# Editing a minibinder against a bacterial nucleotidyltransferase

The target is a bacterial nucleotidyltransferase: MIGDMKLALEVVNSLERDGIIGRYAIGGAMAAVFYAEPVSTFDVDIFIAFPVSLSGLISLSPIYKALAQKGFQQSGEYVEIGGVPVQFLAVYNTLVEEALEKAVDIRYEGVTTRVFSLEHLIAIALQTGRPKDRGRVEMLLSQAKPNMALLEGILQRYGLKGKWKKWTS

The starting binder is: HREEAERVLRQGQQFLQQFYRQFGGDVSEEQYRQPVQYYLREMRERGYDVDSVEEELLNLYDILQQ

All structures and binding effects described here come from computational prediction, not laboratory measurement.

## p.Phe23Val and p.Glu42Asp

Could p.Phe23Val with p.Glu42Asp weaken the interaction? Yes, it likely weakens it greatly, so the starting binder remains the working design.

Phe23, in the binder's first helix, rests against target Tyr92, Thr128 and Arg130, while Glu42, in its second, touches target Phe50. The candidate cannot be placed reliably on the target. Valine may be too short for that patch, and its branched shape suits helices poorly, but either edit could be responsible.

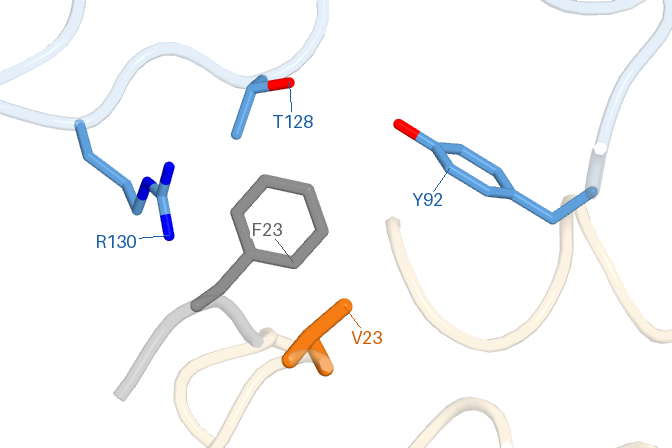
Binder p.Phe23Val beside target Tyr92, Thr128 and Arg130, with the old side chain gray, the new one orange and target residues blue. Throughout, dashed lines are the polar contacts of just the one model drawn; the discussion ignores those that don't recur across predictions.

## p.Gly24Asp and p.Gln31Asn

True or false: p.Gly24Asp with p.Gln31Asn would boost affinity. True, predicted affinity goes up, and both edits enter the working design.

In the binder's loop, Gly24 has no stable partner, whereas Asp24 forms a salt bridge with target Lys132. In the second helix, Asn31 keeps glutamine's hydrogen bond to the target backbone at Thr128 and adds one at Gln127. Either new link could help anchor this region, though contacts also shift elsewhere.

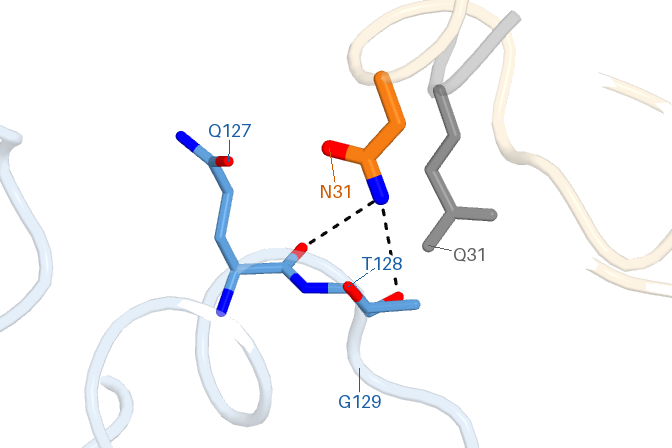
Binder p.Gln31Asn beside target Gln127, Thr128 and Gly129.

## p.Tyr38Ser and p.Tyr48Arg

Does the candidate with p.Tyr38Ser and p.Tyr48Arg hold onto the target as well as before? No, its predicted hold is far weaker, and it is dropped.

Tyr38, in the binder's second helix, lies against target Phe50, Val91, Tyr92 and Asn93 and hydrogen-bonds to Glu97. Binder loop residue Tyr48 only grazes target Leu54. No dependable complex emerges after the edits. Losing the broad Tyr38 ring seems the likelier cause, though it is not tested alone.

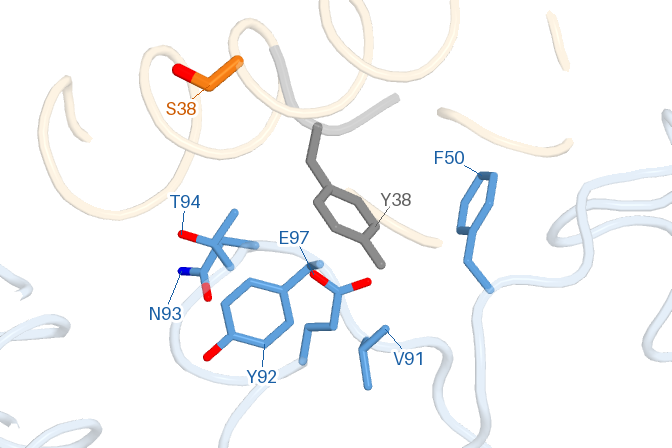
Binder p.Tyr38Ser, overlaid on the earlier design's pose, near target Phe50, Tyr92 and Glu97.

## p.Phe19Tyr and p.Gln34Asn

After p.Phe19Tyr and p.Gln34Asn, does the binder bind more or less avidly? Apparently neither; modelled binding looks unchanged, and the working design stays.

Either ring at binder position 19, in the first helix, meets target Tyr92. In the second helix, Gln34 hydrogen-bonds to target Asn93 and Gln127, which the shorter Asn34 merely brushes, suggesting that these bonds add little.

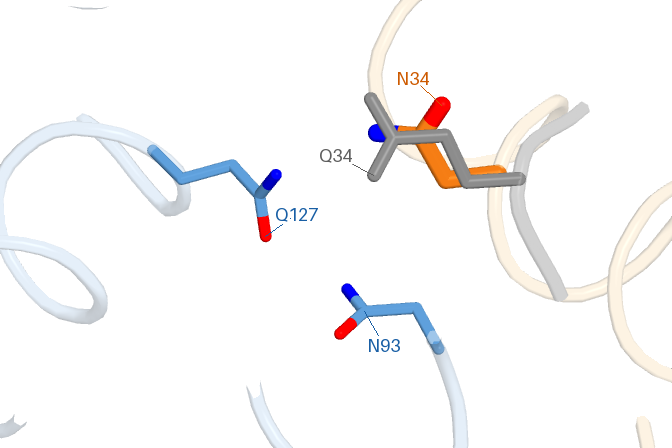
Binder p.Gln34Asn beside target Asn93 and Gln127.

## p.Phe23Met and p.Met43Gln

Are p.Phe23Met and p.Met43Gln predicted to strengthen or weaken binding? Neither; predicted binding stays about the same, and the edits are not kept.

Binder Met23 still covers target Tyr92 and Thr128, and its backbone hydrogen-bonds to Arg130, so a long nonpolar chain seems able to replace the ring. In the second helix, Gln43 keeps only a trace of methionine's contact with target Phe50.

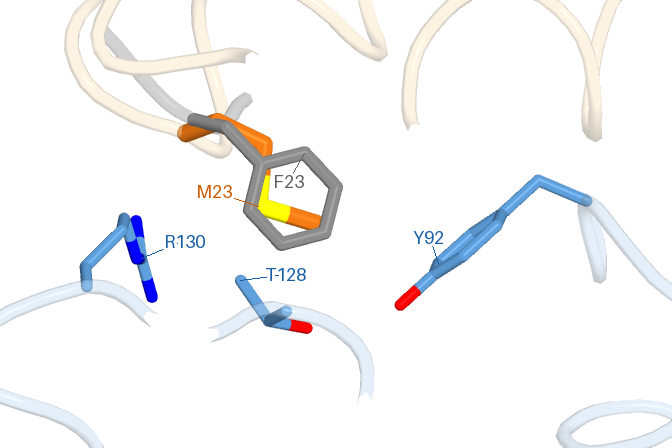
Binder p.Phe23Met beside target Tyr92, Thr128 and Arg130.

## p.Arg7Asp and p.Arg21Met

Could p.Arg7Asp with p.Arg21Met weaken the interaction? Unlikely; it is expected to stay similar, and neither edit carries forward.

Both sit in the binder's first helix. Position 7 goes from no lasting contact to skimming target Leu57, while Met21 gives up arginine's salt bridge with target Glu77. That bridge may be worth little, or new packing elsewhere may offset its loss.

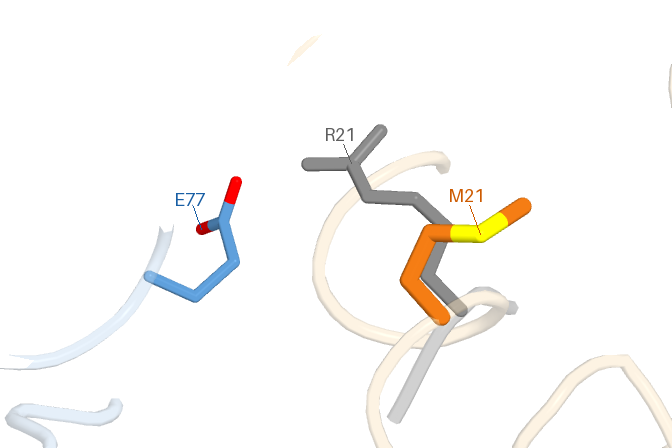
Binder p.Arg21Met beside target Glu77.

## p.Asp26Glu

True or false: p.Asp26Glu would boost affinity. False; computed affinity stays level, and Asp26 remains.

Either acid in this binder loop leans on target Arg130, so the extra length appears to offer nothing new.

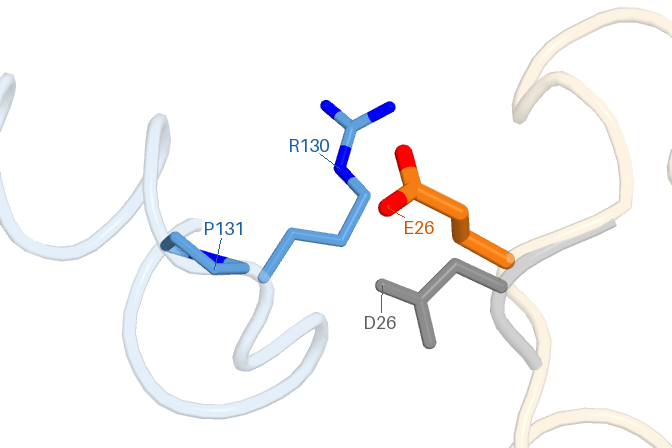
Binder p.Asp26Glu beside target Arg130 and Pro131.

## p.Gln14Arg

Does the p.Gln14Arg candidate hold on as well as before? Yes, about as well in the prediction, but it is not adopted.

Gln14, in the binder's first helix, grazes target Ile58, and arginine grazes Leu57 instead. Neither nonpolar neighbor offers the new charge a partner.

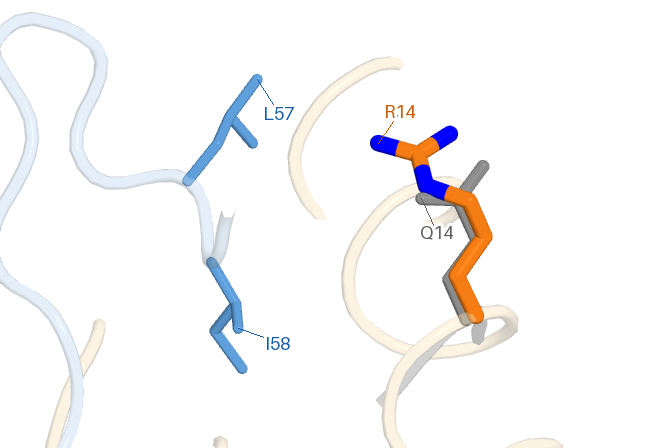
Binder p.Gln14Arg beside target Leu57 and Ile58.

## p.Phe15Leu and p.Tyr38Leu

After p.Phe15Leu and p.Tyr38Leu, does the binder bind more or less avidly? Much less avidly, the prediction suggests, and both edits are discarded.

Phe15, in the binder's first helix, meets target Phe50 and Tyr92; leucine meets Ile58 and Leu60 instead. Binder Leu38 keeps tyrosine's neighbors but loses the hydrogen bond to target Glu97. Binder Tyr39 and Met43 also lose touch with target Phe50, so the pair may loosen the whole aromatic cluster.

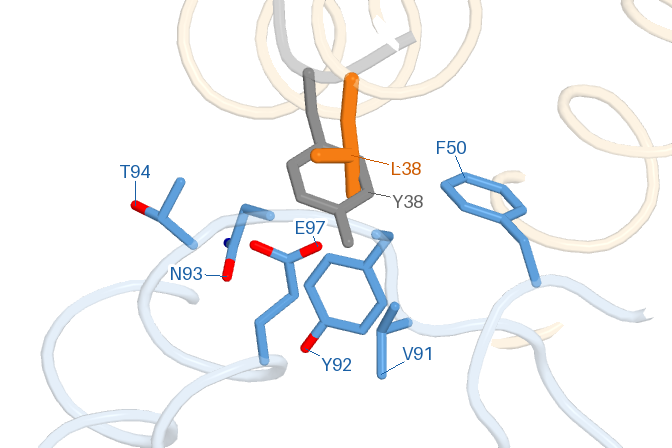
Binder p.Tyr38Leu near target Phe50, Tyr92 and Glu97.

## p.Phe23Leu

Is p.Phe23Leu predicted to strengthen or weaken binding? Neither; predicted binding is much the same, and Phe23 stays.

Binder Leu23 loses target Tyr92 but still nestles against Thr128 and Arg130, adding a backbone hydrogen bond to the latter. Like methionine, leucine extends further than valine, suggesting that nonpolar reach matters more here than aromaticity.

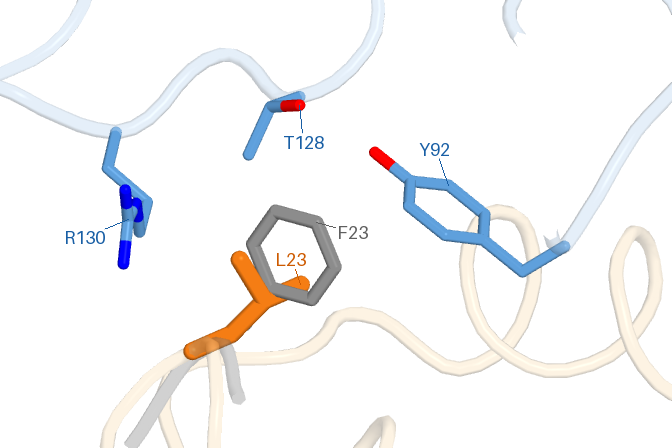
Binder p.Phe23Leu beside target Tyr92, Thr128 and Arg130.

## p.Arg7Leu and p.Leu16Tyr

Could p.Arg7Leu with p.Leu16Tyr weaken the interaction? Yes, a large loss is predicted, and the working design stands.

In the binder's first helix, Leu7 gains contact with target Gly56, while neither residue at position 16 consistently touches the target. The contacts do not explain the loss. Bulkier Tyr16 might disturb the binder's own fold, but that is a guess.

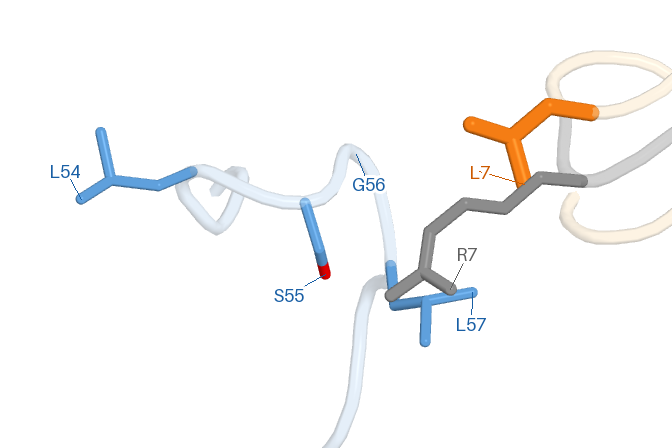
Binder p.Arg7Leu beside target Leu54, Ser55, Gly56 and Leu57.

## p.Asp26Thr and p.Tyr39Val

True or false: p.Asp26Thr with p.Tyr39Val would boost affinity. False; predicted affinity falls steeply, and the candidate is set aside.

Binder Asp26 sits against target Arg130, and Tyr39, in the binder's second helix, against target Phe50. The edited binder has no trustworthy placement. Removing the loop's negative charge, shrinking the aromatic side chain, or both could account for this.

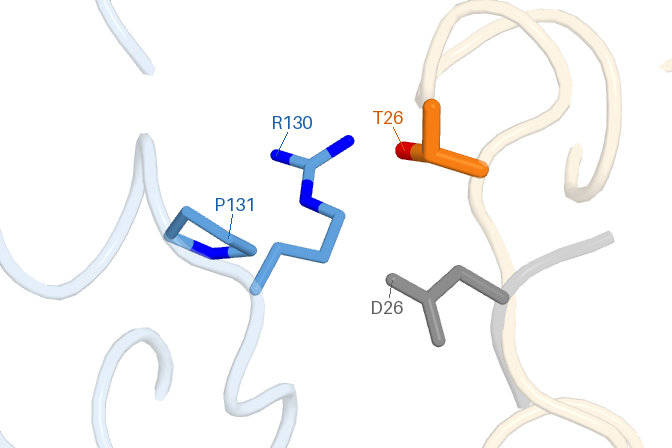
Binder p.Asp26Thr beside target Arg130 and Pro131.

## p.Phe15Ile

Does the p.Phe15Ile candidate hold on as well as before? No, it is predicted to hold less well, so Phe15 remains.

Binder Ile15 retains target Phe50 but no longer reaches Tyr92. This lone edit suggests that phenylalanine's flat ring helps by spanning both target aromatics.

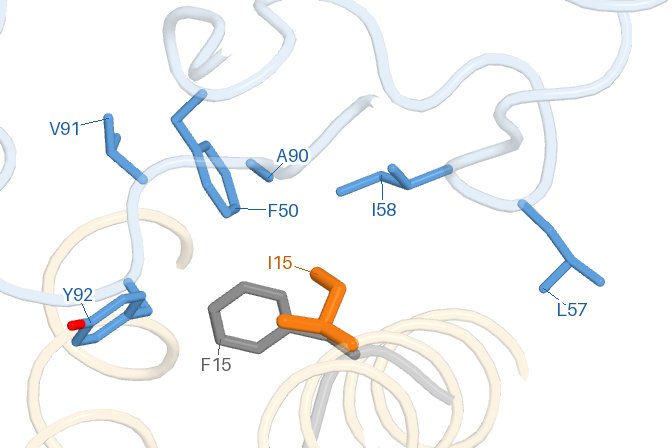
Binder p.Phe15Ile near target Phe50, Ile58 and Tyr92.

## p.Arg46Lys

After p.Arg46Lys, does the binder bind more or less avidly? Apparently neither; computed binding hardly moves, and Arg46 stays.

Both long, positive side chains lie against target Val52 from the binder's second helix. Lysine adds a hydrogen bond to that valine's backbone, without evident benefit.

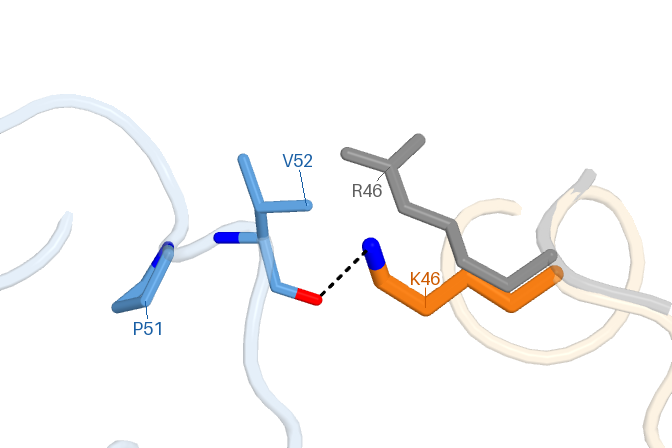
Binder p.Arg46Lys beside target Pro51 and Val52.

## p.Gln34Leu

Is p.Gln34Leu predicted to strengthen or weaken binding? It is predicted to strengthen it, and joins the working design.

Binder Leu34 trades hydrogen bonds with target Asn93 and Gln127 for packing against Gln127. Such bonds compete with water and may yield little, as the asparagine candidate also suggests. Leucine may contribute nonpolar contact and a steadier helix.

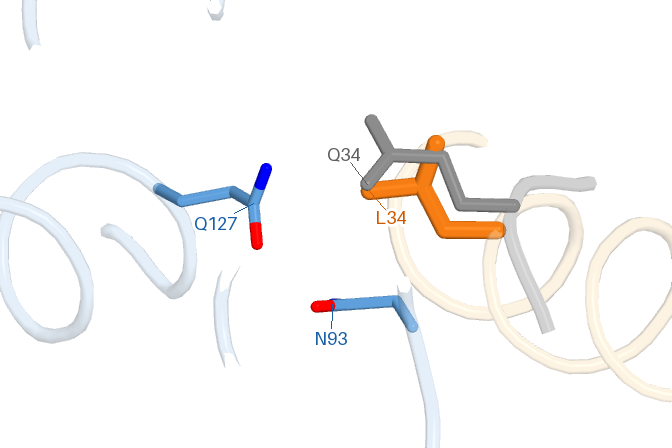
Binder p.Gln34Leu beside target Asn93 and Gln127.

## p.Gln11Ala and p.Pro35Ala

Could p.Gln11Ala with p.Pro35Ala weaken the interaction? Unlikely; the pair is expected to strengthen it, and both are carried forward.

In the binder's first helix, Gln11 touches target Leu54 and Ile58 and hydrogen-bonds to the Leu54 backbone; Ala11 rests on target Leu57 instead. Binder Ala35 retains little of proline's contact with target Tyr92. Binder Asn31 and Leu34 also lose contacts, so the interface alone does not explain the gain. Replacing proline may stabilize the second helix, though neither edit is isolated.

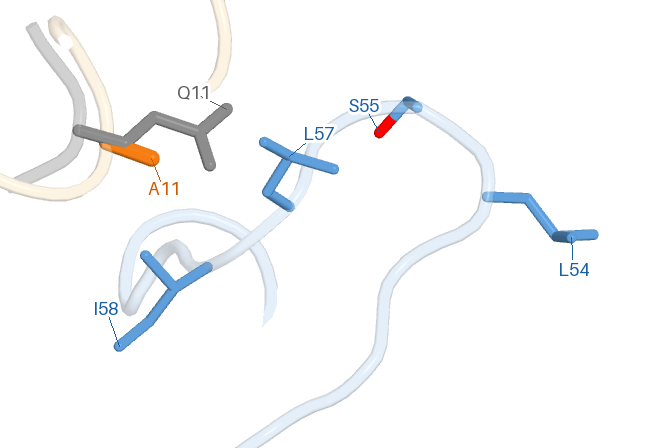
Binder p.Gln11Ala near target Leu54, Leu57 and Ile58.

## p.Gln18Tyr and p.Glu42Lys

True or false: p.Gln18Tyr with p.Glu42Lys would boost affinity. False; modelled affinity stays level, and neither is kept.

In the binder's first helix, Tyr18 turns glancing contacts into packing against target Leu60 and a hydrogen bond to the Phe88 backbone. Binder Lys42 still touches target Phe50 and replaces a like-charge pairing with a salt bridge to Glu97. These favorable-looking contacts leave the flat outcome unexplained.

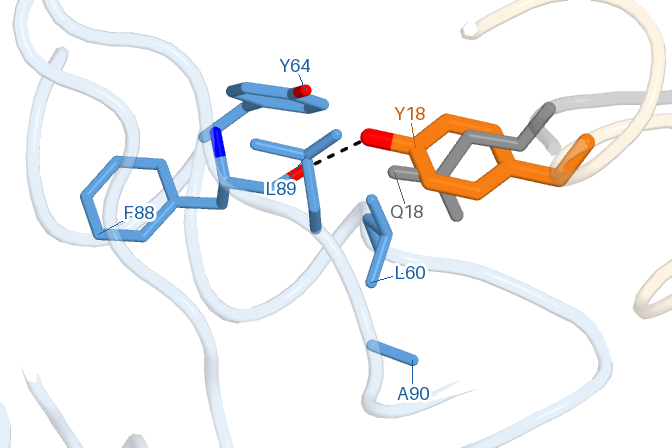
Binder p.Gln18Tyr near target Leu60, Phe88 and Leu89.

## The resulting design

The best design carries p.Gln11Ala, p.Gly24Asp, p.Gln31Asn, p.Gln34Leu and p.Pro35Ala. It is predicted to bind far better than the start, with a confidently modelled interface.

Its sequence is: HREEAERVLRAGQQFLQQFYRQFDGDVSEENYRLAVQYYLREMRERGYDVDSVEEELLNLYDILQQ

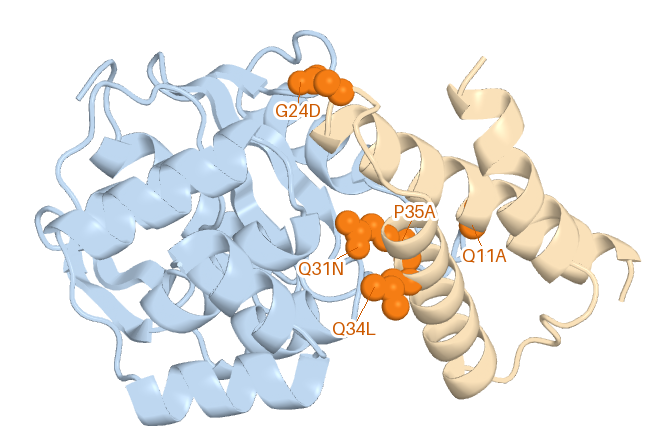
The final complex, with the target pale blue, the binder pale orange and side chains that differ from the start as orange spheres.

## What this target wants from a binder

The predictions favor large side chains around target Phe50 and Tyr92. Binder Phe15, which spans both, has the most direct support. Binder Tyr38, with its hydrogen bond to target Glu97, and Tyr39 also look important, although their evidence comes from paired edits. Binder position 23 appears to need nonpolar reach toward target Thr128 and Arg130, which phenylalanine, methionine or leucine can supply.

Around this core, the predictions favor leucine at binder position 34, alanines at 11 and 35 together, and Asp24 paired with Asn31. Asn31 still bonds to the target's Gln127 backbone in the final model, but Asp24 and Leu34 no longer make steady contacts.

The predictions argue against shrinking the central aromatics to serine, valine or isoleucine, and against combining Leu15 with Leu38 or Leu7 with Tyr16 in the binder. An added hydrogen bond or salt bridge does not reliably improve predicted binding, so preserving the packing around target Phe50 and Tyr92 comes first.